The target was thiamine diphosphokinase from Peptoniphilus, the enzyme that converts thiamine to its diphosphate cofactor. The site was a patch of loops flanked by helices and strands, where exposed backbone and hydrophobic side chains lay among charged residues.

Target sequence: MKASIVAAGNPIDKDILLKYCKDSFVVCADYGIKNFINLEILPDLIIGDLDSSDEECKKFIEDKKIKLIKLNTRKDFTDSESALSYLIENKYDEITLLSVTGSRLDHTLSNIFLLEKYFDKAKIKIVDNNNEIYYIEEGEYIFSKDNYKYLSIISISDKILLSSQGLSYEVKNSTINRAASLGVSNEIIDEKAKIILHKGKALIIKSKD

Starting minibinder, 66 residues: QDYSGLSAAEKRKLRAYASERVDFLAELLDAMRAGNADGSANYSPEDVEGVDNLLDKYAKMYRALK

Here is the predicted structure of the unmutated complex.
């Protein structure tokens, strides 16, 4: 089953929110509820601790009778990771993280690395206004162009061995070192891009200006 | 709920969204009940009622945006 997590990062465009929430179980992480205030839509569940700093959010939740779960068992988890763990335990295996990127790069990087941490548990991606982010290990992957212009291949391991199709710079059985820029901002020229990761670990980022 | 502040295009988009929410939540509710019945899941009565209540809210939204 599909799920979406909406967090408190940079505000997500209404059209993107509608696209990912329409056919998924929608979990709002704490202050992520601000993406729903003044919209005519509701999350299915809120996970987090609502304190006095969120009186507008508390009123919205109460007025709309939105279910709230207060998770207090893992102090080392962010609300986004707590929501992700909850969904995996409840048999959701296709999960989109929304509004988890922002001005603080430490939070953004932490959320990106959740894709690696839970790789074996669910199919997970991050979506923001300009980006769609995946983590991959050895395997074969197909990425639709959609409304994106670029696909970036960023090594997490010291190096990766890959083949690619449907990009302006295609490679075959080629090594990319982590510090190399070869895989960054490759233009998507076909309707779909194909990535075969033969060895190593990578981020795949579809992006637009 | 008052939708008078929305354009015709916005109302159509939200009505389509509400329709898809109804379809998803109905399918989810059926899956929750089936999983409880066969022992593959253990959803509380409160969890099941929560999904049923949201299904009703989106069904009302769909009708109001007509």
């Amino acid at each position: 089953m599909k799920a979406s997590i909406v967090a408190a990062g940079n505000p997500i465009d209404k059209d993107i929110l509608l696209k990912y929430c329409k056919d998924s179980f929608v979990v709002c992480a704490d202050y992520g509820i601000k993406n729903f205030i003044n919209l005519e839509i509701l999350p299915d569940l809120i996970i987090g601790d609502l304190d006095s700093s969120d009186e507008e959010c508390k009123k919205f939740i109460e007025d709309k009778k939105i279910k709230l779960i207060k998770l207090n068992t893992r102090k080392d988890f962010t609300d986004s990771e707590s929501a992700l763990s909850y969904l995996i335990e409840n048999k959701y295996d296709e999960i989109t993280l929304l509004s988890v990127t922002g001005s603080r790069l430490d939070h953004t990087l932490s959320n990106i690395f959740l894709l690696e941490k839970y790789f074996d548990k669910a199919k997970i991606k991050i979506v923001d206004n300009n980006n769609e982010i995946y983590y991959i290990e050895e395997g074969e992957y197909i990425f639709s162009k959609d409304n994106y212009k670029y696909l970036s291949i960023i090594s997490i391991s010291d190096k990766i061995l890959l083949s690619s199709q449907g990009l302006s710079y295609e490679v075959k059985n080629s090594t990319i070192n982590r510090a190399a820029s070869l895989g960054v901002s490759n233009e998507i020229i076909d309707e779909k891009a194909k990535i075969i990761l033969h060895k190593g670990k990578a981020l795949i980022i579809k992006s637009k200006d | 709920q008052d939708y008078s502040g929305l354009s015709a295009a916005e109302k159509r988009k939200l009505r389509a969204y509400a329709s898809e929410r109804v379809d998803f939540l109905a399918e989810l509710l059926d899956a929750m009940r089936a999983g409880n019945a066969d022992g593959s899941a253990n959803y509380s009565p409160e969890d099941v009622e929560g999904v049923d209540n949201l299904l009703d809210k989106y069904a009302k939204m769909y009708r109001a945006l007509k």

All structures and effects described here came from computational models, and none was tested at the bench.

Each design was compared with the template, the best binder up to that point. At the start, the binder's first helix laid Tyr17, Arg21, Phe24 and Leu28 across target Met1 and the stretch from Leu18 to Phe25. Its Arg21 hydrogen-bonded to the backbone of target Cys21 and Ser24 and formed a salt bridge with Asp44. The second helix faced the target around Glu40 to Asp44 and Lys64 to Lys67.

Binding with isoleucine in place of the binder's Leu28 was predicted to worsen. The leucine had rested on target Met1 and Phe25, whereas the variant docked differently, with isoleucine only grazing target Leu109. Isoleucine branches closer to the backbone, which may have suited neither the helix nor that hydrophobic patch. Leu28 stayed.

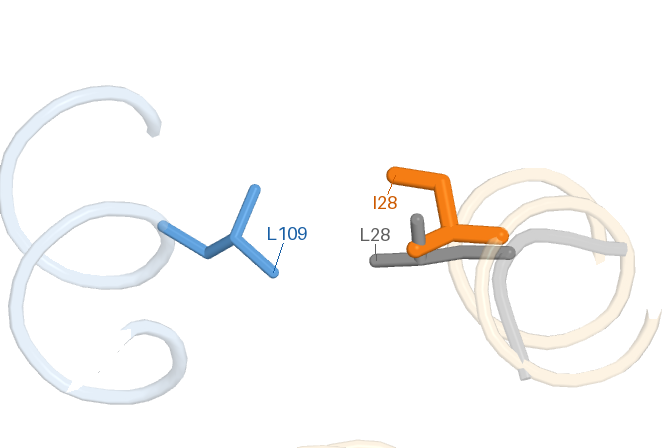
Isoleucine (orange) in place of Leu28 (gray), with target Leu109 (blue) and the template overlaid on the variant's pose. Dashes in these pictures mark polar contacts in a single prediction; the text counts only contacts that most of the models share.

With phenylalanine in place of Tyr17 and arginine in place of Glu20, both in the first helix, the variant's predicted grip was about as tight as before. Tyr17 had lain against target Leu18, Cys21, Lys22 and Ile41, and Glu20 against Lys22. The binder now sat elsewhere, with Phe17 on target Glu116 and Lys117, and Arg20 pairing with Glu116 and touching Lys201. The tie therefore said little about either mutation at the original site, and neither was kept.

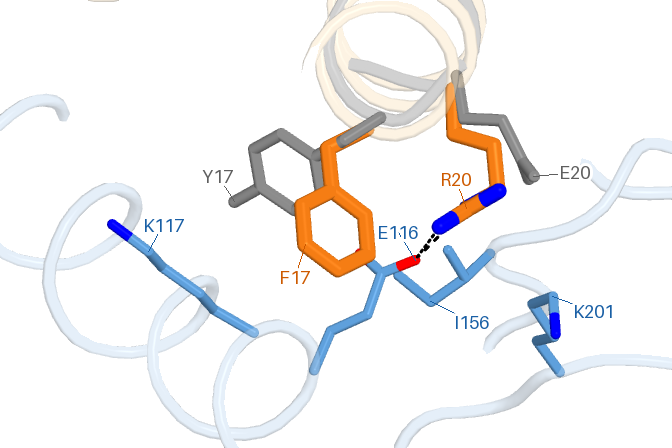
Phenylalanine and arginine in place of Tyr17 and Glu20, overlaid near target Glu116, Lys117, Ile156 and Lys201.

Provided phenylalanine stood in place of Leu54, the binder's hold was expected to loosen sharply. This second-helix leucine had leaned on target Asp44, and the variant could not be placed reliably. An aromatic ring was perhaps too bulky beside the aspartate that paired with binder Arg21. The template was unchanged.

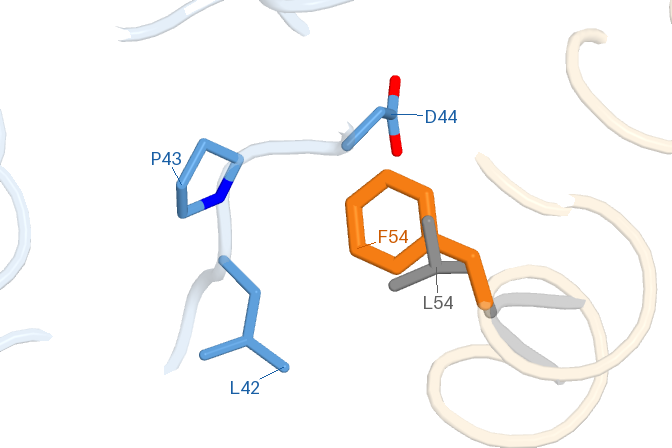
Phenylalanine in place of Leu54, laid onto the template's pose beside target Leu42, Pro43 and Asp44.

When introduced into the first helix, tyrosine in place of Leu25 severely impaired predicted binding. The leucine had only brushed target Asp44, yet no convincing complex emerged without it. So slight a contact did not explain the loss, though the leucine may have supported the binder's own fold. The mutation was dropped.

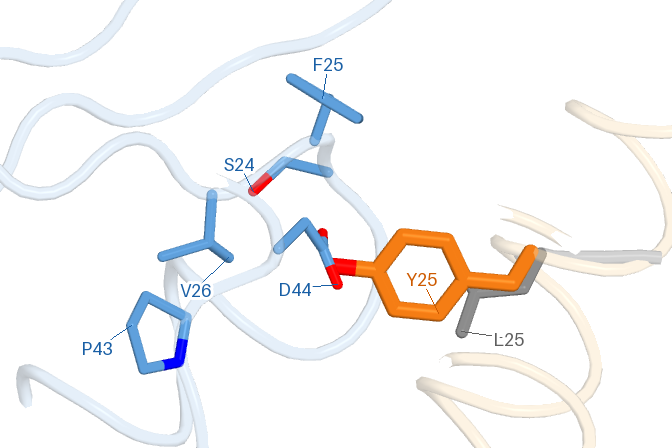
Tyrosine in place of Leu25, laid onto the template's pose beside target Ser24, Phe25, Val26, Pro43 and Asp44.

Modelled binding with valine in place of Tyr58 worsened greatly. From the second helix, the tyrosine had hydrogen-bonded to the backbone of target Leu42. Valine made no lasting contact, and the binder changed position. Lacking both the reach and the hydroxyl, it probably could not anchor the helix to that loop, and Tyr58 was retained.

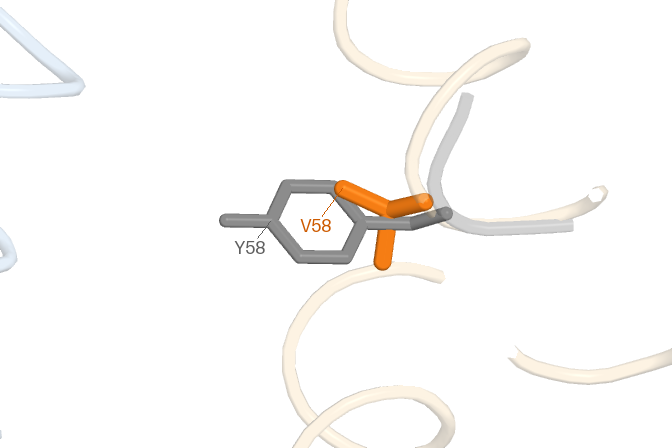
Valine in place of Tyr58, with the template overlaid on the variant's pose.

With histidine in place of Tyr17, the variant's computed grip was looser than before. The binder relocated, and histidine hydrogen-bonded to target Glu116 instead of covering the surface around Leu18 and Ile41. A smaller, more polar ring was plausibly a poorer match for that largely nonpolar surface. The design was set aside.

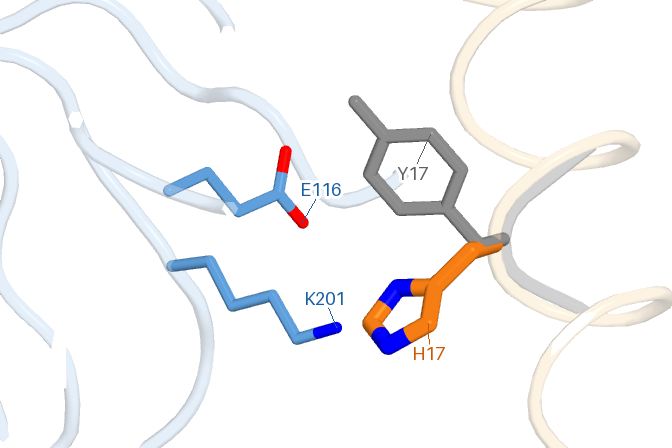
Histidine in place of Tyr17, overlaid near target Glu116 and Lys201.

Provided valine stood in place of Leu28, the binder's hold was predicted to loosen greatly. Where leucine had covered target Met1 and Phe25, there was now no dependable docking. Valine shares isoleucine's early branch and is shorter still, so both results suggested a need for leucine's shape and reach. Leucine again stayed.

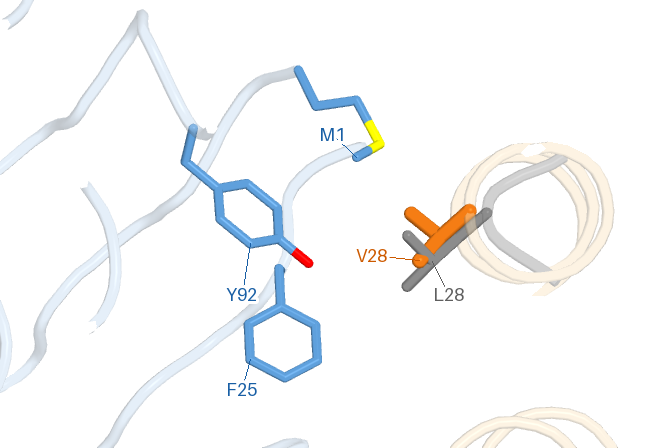
Valine in place of Leu28, laid onto the template's pose beside target Met1, Phe25 and Tyr92.

When introduced together, arginine in place of Leu6 and aspartate in place of Tyr17 had essentially no effect on predicted binding. Leu6, in a binder loop, had skimmed target Glu40, while Tyr17 had covered the Leu18 patch. In the variant's altered pose, Arg6 lay near target Arg74 and Asp17 near target Glu116. These like charges should repel, so the contacts did not account for the tie. Neither mutation went forward.

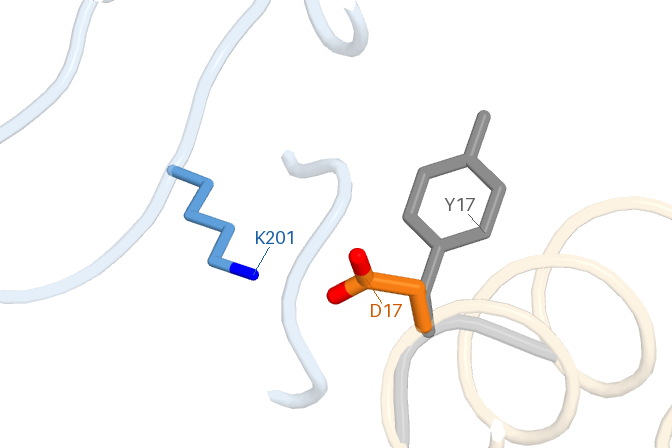
Aspartate in place of Tyr17, overlaid near target Lys201.

Binding with glutamine in place of Asn53 was predicted to improve. Neither side chain made a persistent target contact from this second-helix position, and binder Lys13 lost its packing against target Leu18, so the interface offered no explanation. Glutamine generally favors helices more than asparagine does and may have steadied this one. This design became the template.

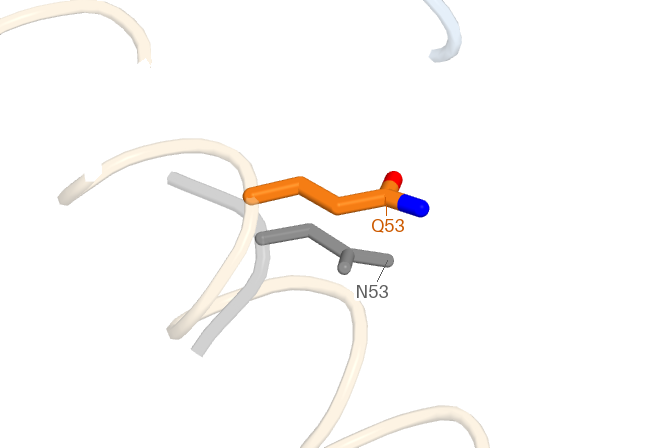
Glutamine in place of the binder's Asn53.

With glutamate in place of Asp47 and valine in place of Leu54, both in the second helix, the variant's modelled grip was tighter than before. Asp47 had formed a salt bridge with target Lys67, while Glu47 only glanced off Lys67 and Tyr86. Valine preserved the contact with target Asp44. Elsewhere, binder Lys57 settled against target Leu42, and binder Arg21 lost its main-chain hydrogen bond to target Lys22. A smaller residue at position 54 may have let the helix sit closer, but neither mutation was tried alone, so neither could take the credit. Both joined Gln53 in the template.

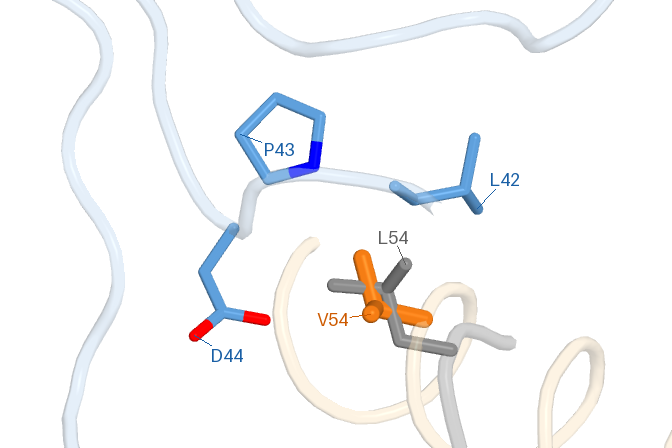
Valine in place of Leu54, beside target Leu42, Pro43 and Asp44.

With phenylalanine in place of Tyr17, now on its own, the binder's hold was expected to loosen drastically. Tyrosine had fitted against target Leu18, Cys21, Lys22 and Ile41, and the variant found no trustworthy placement. Only the hydroxyl had been removed, which suggested that it mattered, although no hydrogen bond had been seen to explain why. The earlier tie involving phenylalanine had included Arg20, an older template and another docking site. Tyr17 remained.

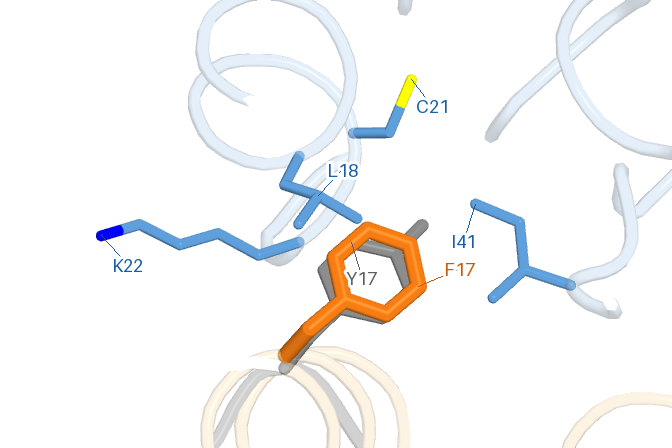
Phenylalanine in place of Tyr17, laid onto the template's pose beside target Leu18, Cys21, Lys22 and Ile41.

When introduced into the loop between the binder's helices, asparagine in place of Tyr43 left predicted binding about the same. Tyrosine had made marginal contact with target Asn90, and asparagine made no consistent contact at all. The position appeared peripheral, and the template kept its tyrosine.

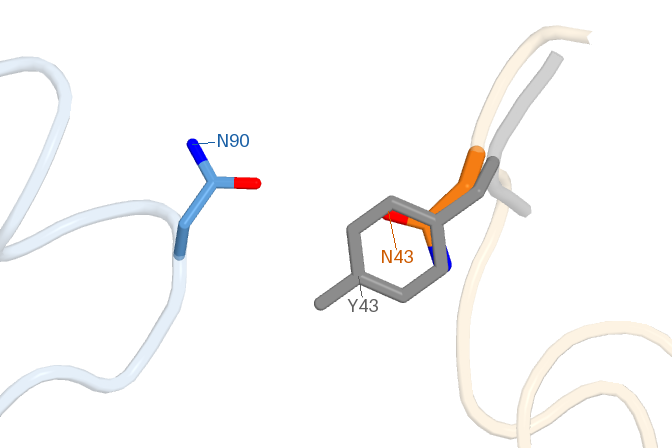
Asparagine in place of Tyr43, with target Asn90.

Computed binding with asparagine in place of Leu25 worsened severely. Leucine's light touch on target Asp44 again gave way to an uncertain complex. Both a large aromatic and a small polar residue had now fared badly here, consistent with a structural role for a medium-sized aliphatic side chain. The mutation was discarded.

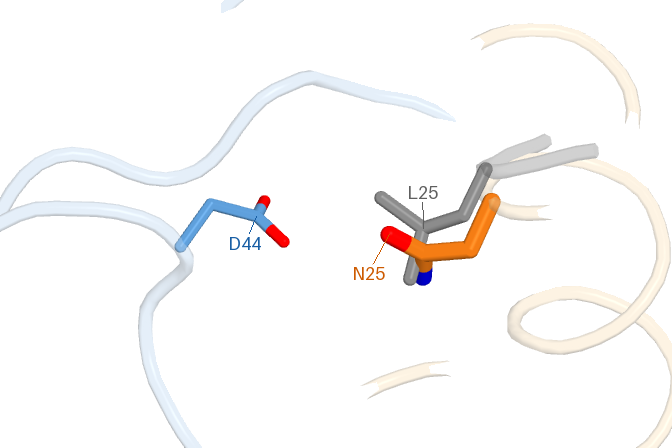
Asparagine in place of Leu25, with target Asp44.

With valine in place of Phe24, the variant's predicted grip was far looser than before. The ring had extended from the first helix over target Asp23, Ser24 and Phe25, and without it no binding mode was well defined. Valine was probably too small to cover that stretch, and it is also a poorer helix former. Phe24 was kept.

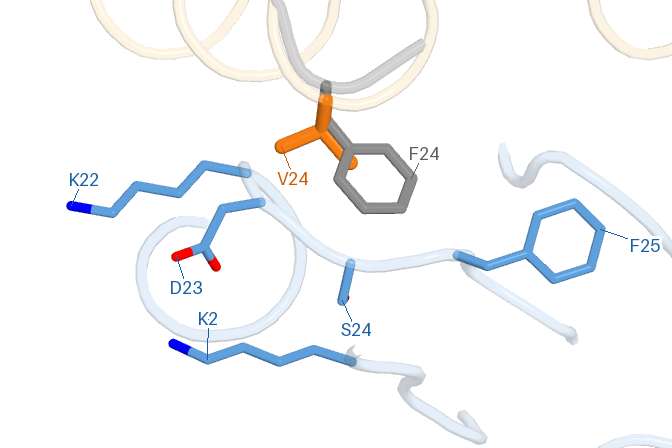
Valine in place of Phe24, laid onto the template's pose beside target Lys2, Lys22, Asp23, Ser24 and Phe25.

Provided tyrosine stood in place of Lys57, the binder's hold was predicted to tighten. This second-helix lysine had rested on target Leu42. Tyrosine kept that contact, added packing against target Lys64 and Ile66, and hydrogen-bonded to the backbone of Glu40. Binder Gln53 also gained a hydrogen bond to the backbone of target Lys67. The ring seemed to bridge neighboring target segments, offering a broad face to their aliphatic atoms and a hydroxyl to exposed main chain. The mutation was adopted.

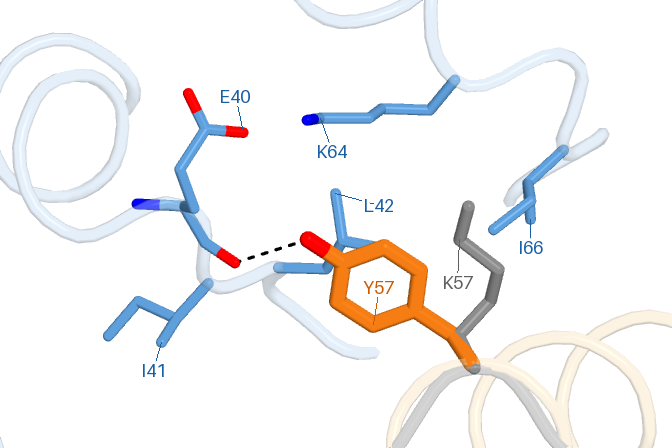
Tyrosine in place of Lys57, among target Glu40, Ile41, Leu42, Lys64 and Ile66.

That design, carrying Glu47, Gln53, Val54 and Tyr57, was the best overall. It was predicted to bind far better than the starting binder, with a confidently modelled interface.

Final sequence: QDYSGLSAAEKRKLRAYASERVDFLAELLDAMRAGNADGSANYSPEEVEGVDQVLDYYAKMYRALK

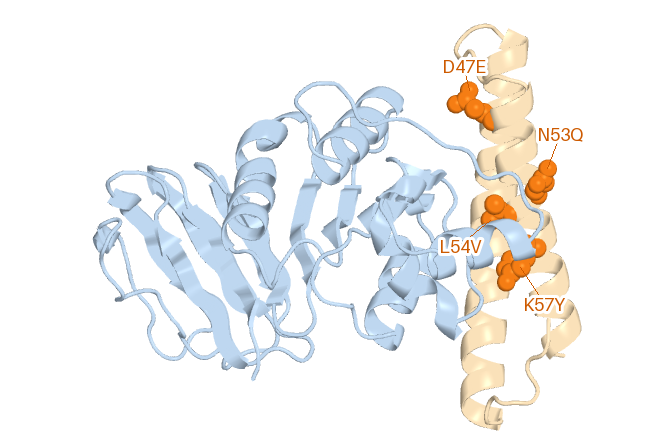
The final complex, with the target pale blue, the binder pale orange and side chains that differ from the start as orange spheres.

On the binder's first helix, the predictions favored tyrosine at position 17 against target Leu18 and Ile41, phenylalanine at 24 across target Asp23 to Phe25, and leucine at 28 over target Met1 and Phe25. Leucine was also preferred at 25, despite scarcely meeting the target. Binder Arg21 tied target backbone to Asp44, while binder Glu10 and Lys13 paired with target Lys14 and Asp15 in the final model, though these binder positions were never varied.

On the second helix, the predictions favored tyrosines at 57 and 58, each combining hydrophobic packing with a hydrogen bond to the target's Glu40 to Leu42 backbone. They also favored glutamine at 53 and, as a pair, glutamate at 47 with a compact valine at 54. The changes to avoid were β-branched residues at 24, 28 and 58, a bulky ring at 54, tyrosine or asparagine at 25, and lone replacements of Tyr17, even by phenylalanine.